Side-chain substitutions in a minibinder against a response regulatory domain

The target is a response regulatory domain-containing protein from Bacteroidota.

Target sequence: METIIVQDKDESILDVLTLALEQEGFEVISVNTCDEKKILELIDKQRPHAVMLDIRLSDQDCIEVCKMIKLKYPHLPVIALSCNSNVHEQYHEDGFDGYIQKPFDLDLLYKVIRKHISK

Starting binder sequence: MSKKERELIEALKRAILAIYDELVEQMLLIFDKKAVEEYAKLVKEVLDLFFAKDNIDGAFTALYDTNEIIREGKLEGYEDKIEELEKMLN

However plausible they seem, the structures and binding effects described here are computed predictions, not measurements.

The first step applies L29->V + I70->Y to the binder, and computed binding goes down. Originally, L29 only grazes the target's L57, and I70 its S85. The variant cannot be placed reliably on the target, so contacts do not show whether the smaller valine or the bulkier tyrosine is responsible. The starting design remains the running best.

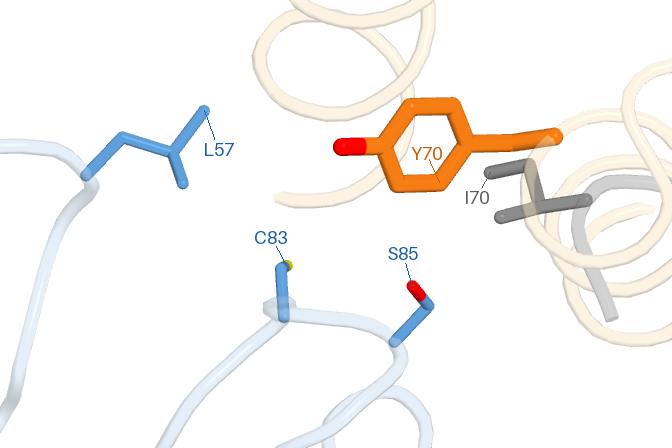
I70->Y near target residues L57, C83 and S85, with the old side chain in gray, the new one in orange and the target's residues in blue. Throughout, dashed lines are the polar contacts of just the one model drawn; only those that persist from model to model count as bonds in the text.

L12->Q, in the binder's first helix, is predicted to boost binding greatly. Leucine rests against the target's V16, whereas glutamine lightly touches V16 and L106. Elsewhere, binder F60 settles against target D105 and binder E22 is no longer close to the like-charged target D54, although binder A15 loses target I13. The gain may come from this shift in fit more than from glutamine's own contacts. This variant becomes the running best.

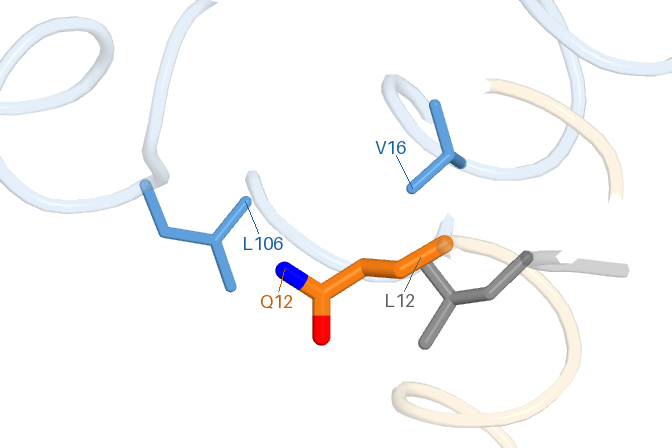
L12->Q beside target residues V16 and L106.

With L8->A + A15->I, predicted binding is sharply reduced. In the running best, L8 lies against the target's A20 and L106, and A15 against its V16. The variant has no dependable bound structure. Shortening L8 could remove hydrophobic contact, and a branched isoleucine could crowd a space that suits alanine, but the effects cannot be separated. Neither substitution is kept.

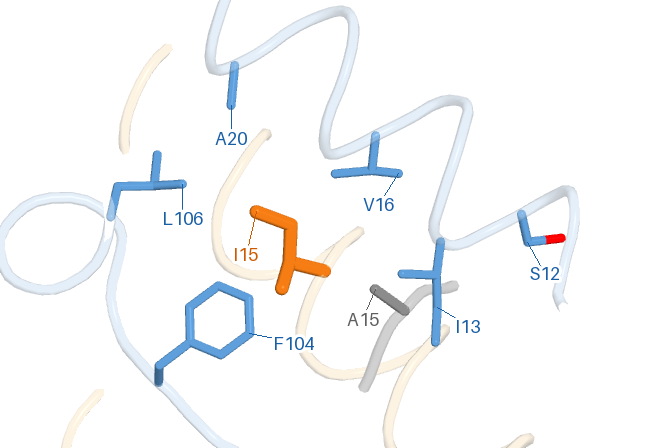
A15->I among target residues including I13, V16 and F104.

R14->M + E22->Y is computed to be strongly unfavorable. Both original residues form salt bridges from the first helix, R14 with the target's D15 and E22 with its R56 and K102. Uncharged replacements cannot make these pairings, which is a plausible cause, though the variant's position on the target is too uncertain to check. The running best stands.

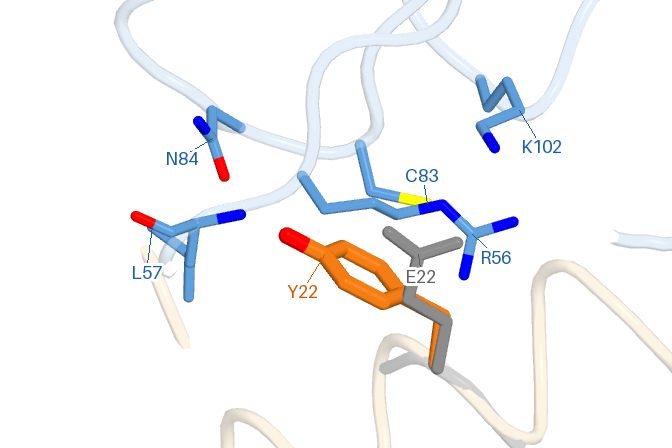
E22->Y, with the variant laid onto the earlier design's pose, near target residues R56, C83 and K102.

Computed binding goes down steeply with L8->M + A18->N. Methionine keeps the target's A20 but trades L106 for L19. Asparagine gives up alanine's packing against target I13 and hydrogen bonds to D10 and S12. Meanwhile, binder A11 and A15 both lose target V16, and binder L23 loses target C83. The new polar contacts apparently fail to repay the lost nonpolar packing, and the pair is dropped.

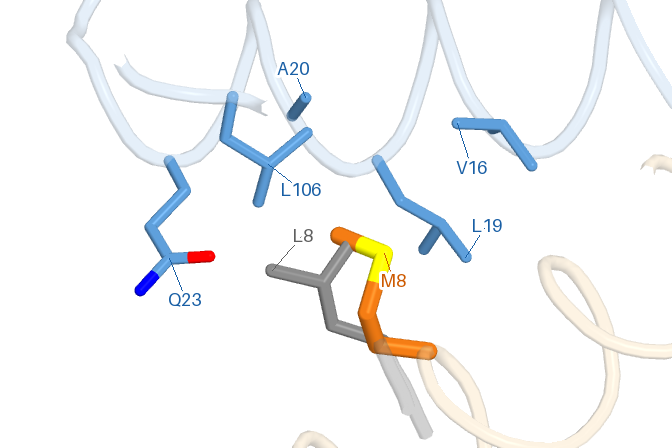
L8->M with target residues L19, A20 and L106.

A15->W on its own is predicted to diminish binding severely. Tryptophan reaches the target's I13 and F104 as well as the V16 that alanine touches. Along the same helix, however, binder E7, A11 and I19 lose their contacts with target L19, V16 and I13, respectively. The large ring probably props the helix away from the surface, gaining contact at its neighbors' expense. Alanine stays.

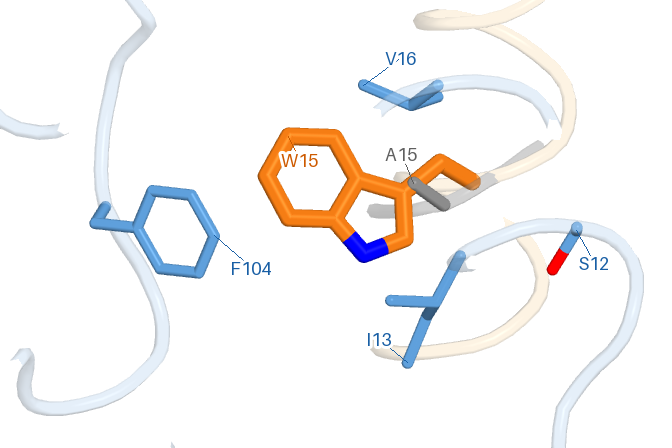
A15->W amid target residues S12, I13, V16 and F104.

After Y64->N, in the third helix, predicted binding is essentially unchanged. Tyrosine leans on the target's P103, which the shorter asparagine hardly reaches. Aromatic rings often pair well with proline, but this one seems dispensable, perhaps because binder L63 also covers P103. The running best retains Y64.

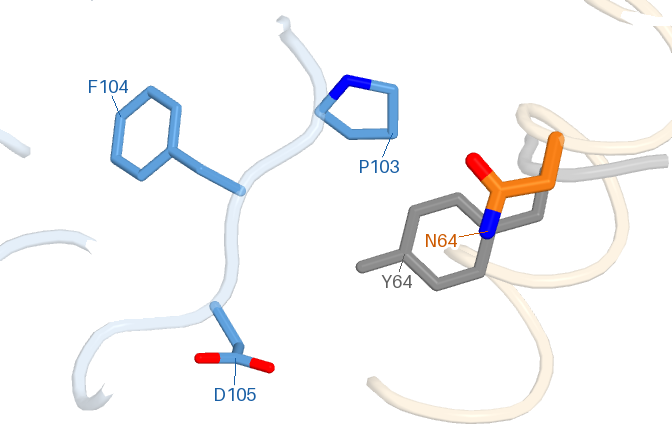
Y64->N beside target residues P103, F104 and D105.

The variant E22->Y + L63->W is predicted to bind worse. Tyrosine preserves packing against the target's R56 and C83 but forfeits the salt bridges to R56 and K102, while tryptophan sits on target P103 as leucine does. Binder A18 also loses target I13, and binder N67 moves its hydrogen bond from the backbone of target K102 to that of C83. Lost charge pairing, added bulk or both could be responsible, and neither substitution is carried forward.

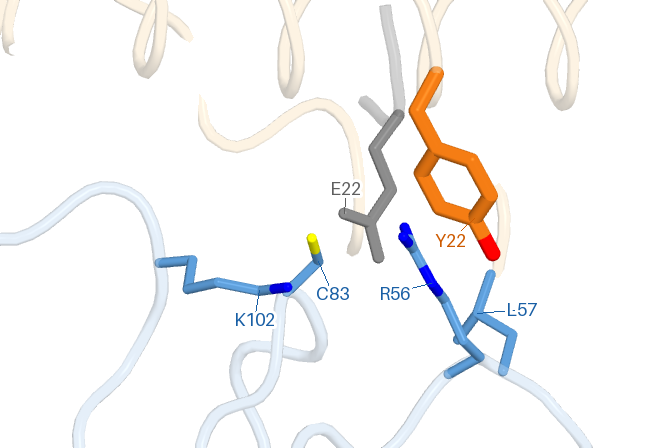
E22->Y with target residues R56, L57, C83 and K102.

Q26->R leaves computed binding about level. Glutamine, on the first helix, contacts the target's L57, whereas arginine lies against C83 and N84 and hydrogen bonds to the C83 backbone. This looks like an even exchange, and the running best keeps Q26.

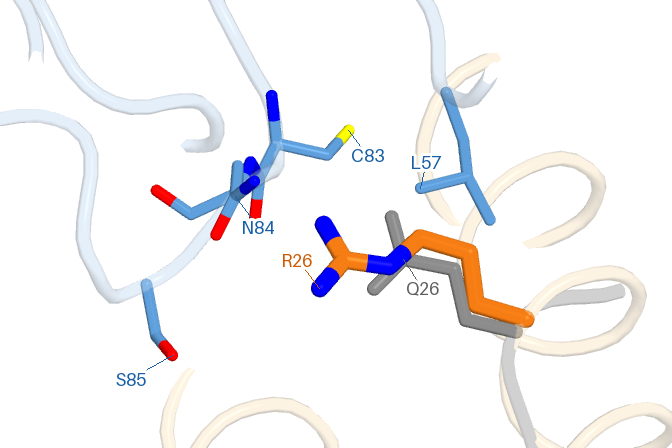
Q26->R near target residues L57, C83 and N84.

Predicted binding is reduced by E22->R + R71->A. Reversing the charge at binder position 22 creates a salt bridge to the target's D10, but sacrifices those to R56 and K102 and puts a positive charge beside R56. On the third helix, alanine retains little of R71's contact with target S85. Binder A18 and L23 also lose target I13 and C83, respectively. Repulsion and looser packing may both contribute, and the pair is set aside.

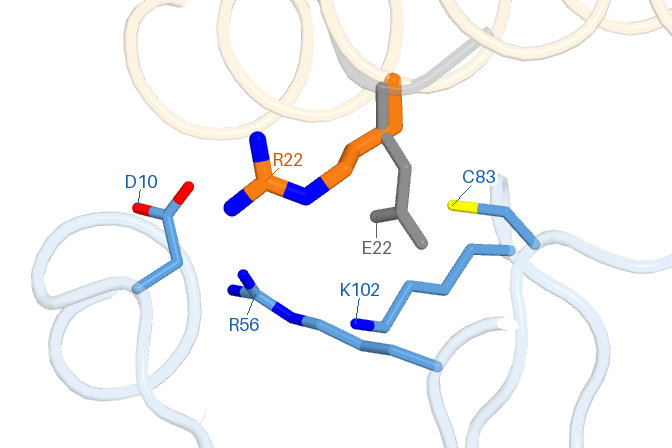
E22->R among target residues D10, R56, C83 and K102.

E7->D + R71->H is computed to be roughly neutral. The shorter aspartate only brushes the target's L19, where glutamate packs against it, and histidine replaces arginine's packing against target S85 with a hydrogen bond. Either these contacts matter little or the changes cancel. The running best is unaltered.

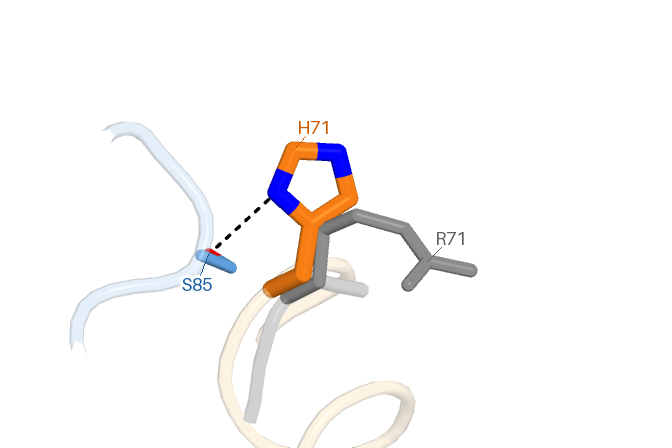
R71->H next to target residue S85.

Computed binding goes up with I16->L + E86->K. Neither original residue has a steady contact with the target. The new leucine, in the first helix, just reaches target P103, while the lysine, in the fourth, still has no lasting partner. Binder N67 gains a hydrogen bond to the backbone of target C83. These small changes do not clearly explain the gain or assign it to either substitution. Both enter the running best.

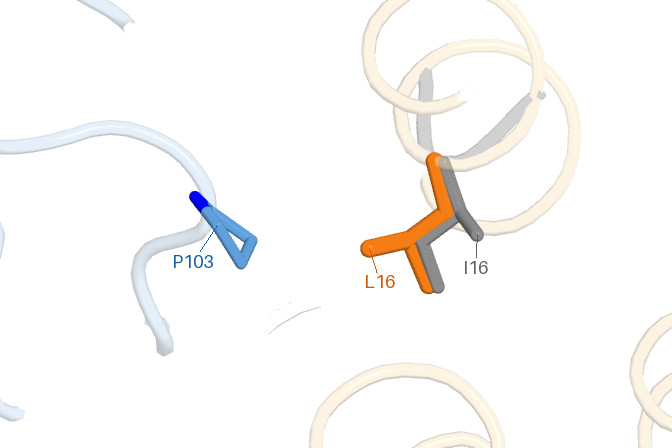
I16->L near target residue P103.

Predicted binding is improved by F60->I + E76->D. On the third helix, phenylalanine spans the target's P103, F104 and D105, while isoleucine keeps only P103 and D105. Binder position 76 lies in a loop, without steady target contact before or after, and N67's hydrogen bond to target C83 disappears. A smaller hydrophobic residue may seat more comfortably, but the contacts alone do not account for the result. Both substitutions are carried forward.

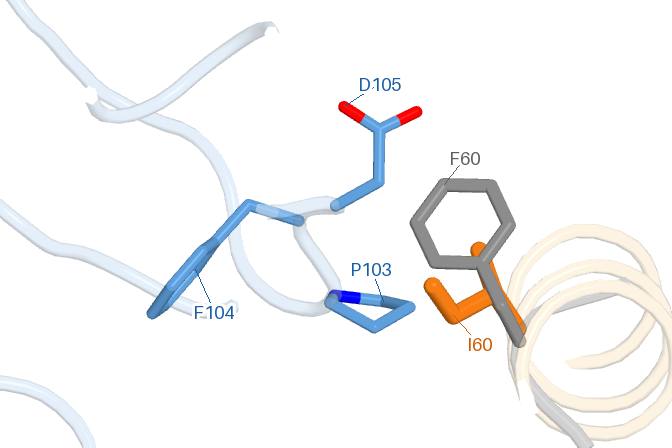
F60->I with target residues P103, F104 and D105.

A18->S makes no appreciable difference to predicted binding. Alanine's contact with the target's I13 gives way to a hydrogen bond from serine to target D10. Serine is presumably small enough to make this trade without disturbing its neighbors. The running best keeps alanine.

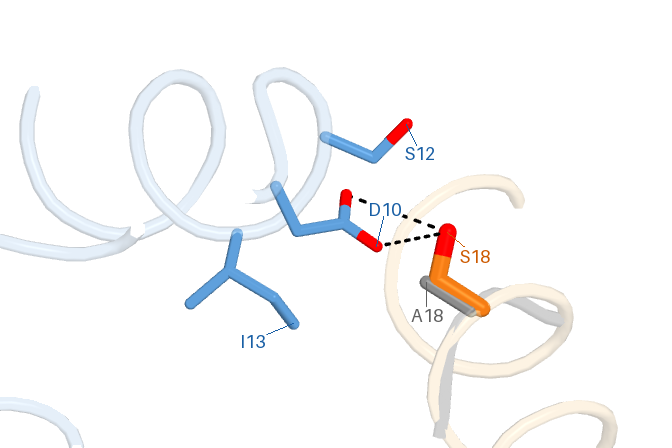
A18->S beside target residues D10, S12 and I13.

With E22->M + R71->E, computed binding holds about steady. Methionine loses the salt bridges to the target's R56 and K102, but it also removes a negative charge near D54 and packs against D10 and I13 as well as R56 and C83. Glutamate at binder position 71 merely skims target S85 and H88. Binder L8 gains target Q23, while binder A18 and I19 lose target I13 and binder L23 loses target C83. The salt bridges thus appear replaceable, possibly when flexible packing and reduced repulsion compensate. The pair is not adopted.

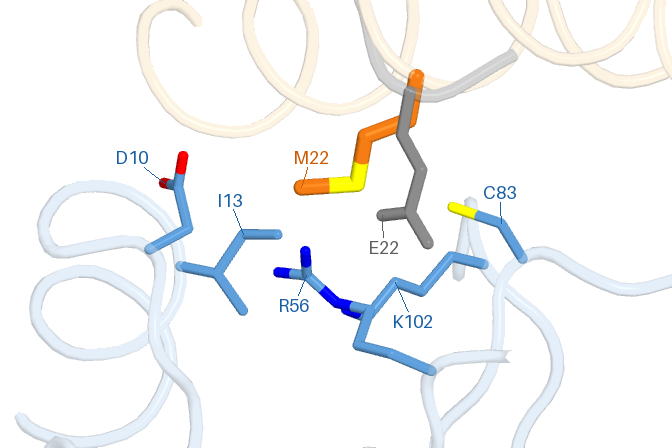
E22->M among target residues D10, I13, R56, C83 and K102.

A15->R + L63->F is predicted to bind far worse. In the running best, A15 nestles against the target's I13 and V16, and L63 against its P103. No trustworthy bound arrangement emerges for the variant. A long, charged arginine in that tight nonpolar spot is a likely cause, given the result for tryptophan there, though phenylalanine may contribute. Neither is kept.

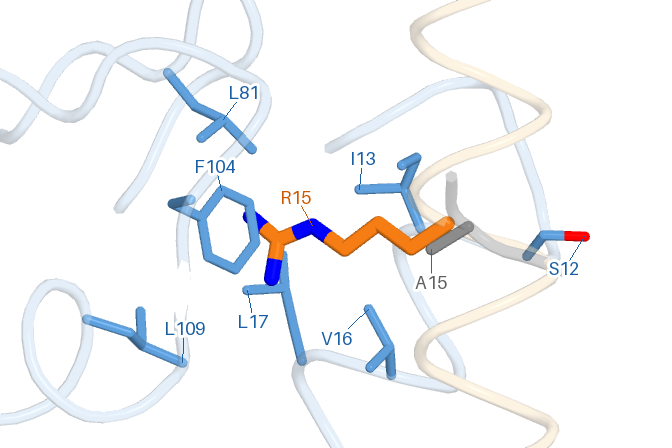
A15->R, with the variant laid onto the earlier design's pose, near target residues I13, V16 and F104.

A15->S + A18->W is computed to be unfavorable. Serine keeps the target's I13 and adds a backbone hydrogen bond with S12, but lets go of V16. Tryptophan lies against target K9 and D10 instead of I13. Some packing is gained elsewhere, yet binder Q12 loses target L106, binder L23 loses target C83, and binder E22 loses its salt bridge to target K102. The helix seems to shift to accommodate the pair, and the running best stays as it is.

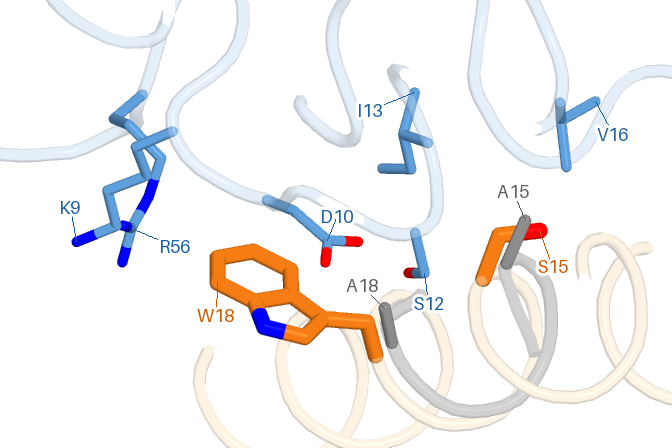
A15->S + A18->W with target residues K9, D10, S12, I13 and V16.

The overall best design carries L12->Q + I16->L + F60->I + E76->D + E86->K. It is predicted to bind far better than the start, and its interface is modelled with confidence.

Final binder sequence: MSKKERELIEAQKRALLAIYDELVEQMLLIFDKKAVEEYAKLVKEVLDLFFAKDNIDGAITALYDTNEIIREGKLDGYEDKIEELKKMLN

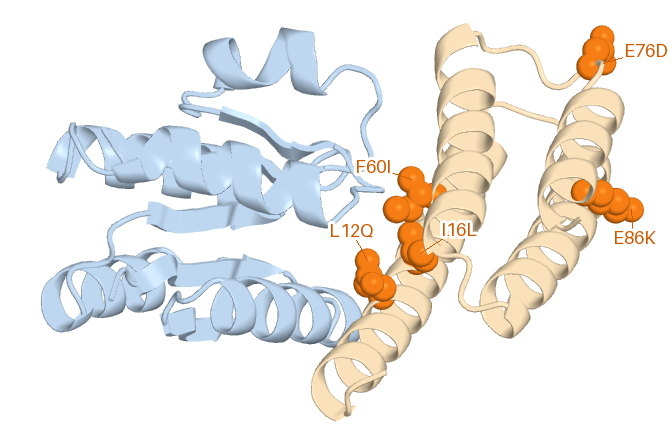
The whole final complex, with the target in pale blue, the binder in pale orange and the side chains that differ from the start as orange spheres.

For this target, the predictions favor a first helix that lies close against the target's I13 and V16, with alanines at binder positions 11, 15 and 18. Position 15 appears to need a small residue, since every variant with a large one there is computed to bind far worse, while position 18 tolerates serine. Around them, the favored binder has hydrophobic L8 against target L19, A20 and L106, I19 against target I13, K102 and P103, and L23 against target C83. Glutamine instead of leucine at binder position 12 gives the only predicted gain traceable to a single substitution.

The favored design also pairs binder R14 with target D15, and binder E22 with target R56 and K102, although methionine at 22 is tolerated alongside R71->E. Its third helix covers target P103 with the medium-sized hydrophobic I60 and L63, and N67 hydrogen bonds to the target's K102 backbone. Binder L16 and I60 are each supported only as part of a pair, and positions 7, 26, 64 and 71 appear more permissive. The predictions argue against bulk at binder position 15 and, less cleanly because they come from paired substitutions, against replacing L8, larger residues at 18, aromatics at 63, and tyrosine or arginine at 22. They give no reward for a new hydrogen bond or a larger contact that costs the neighboring residues their packing.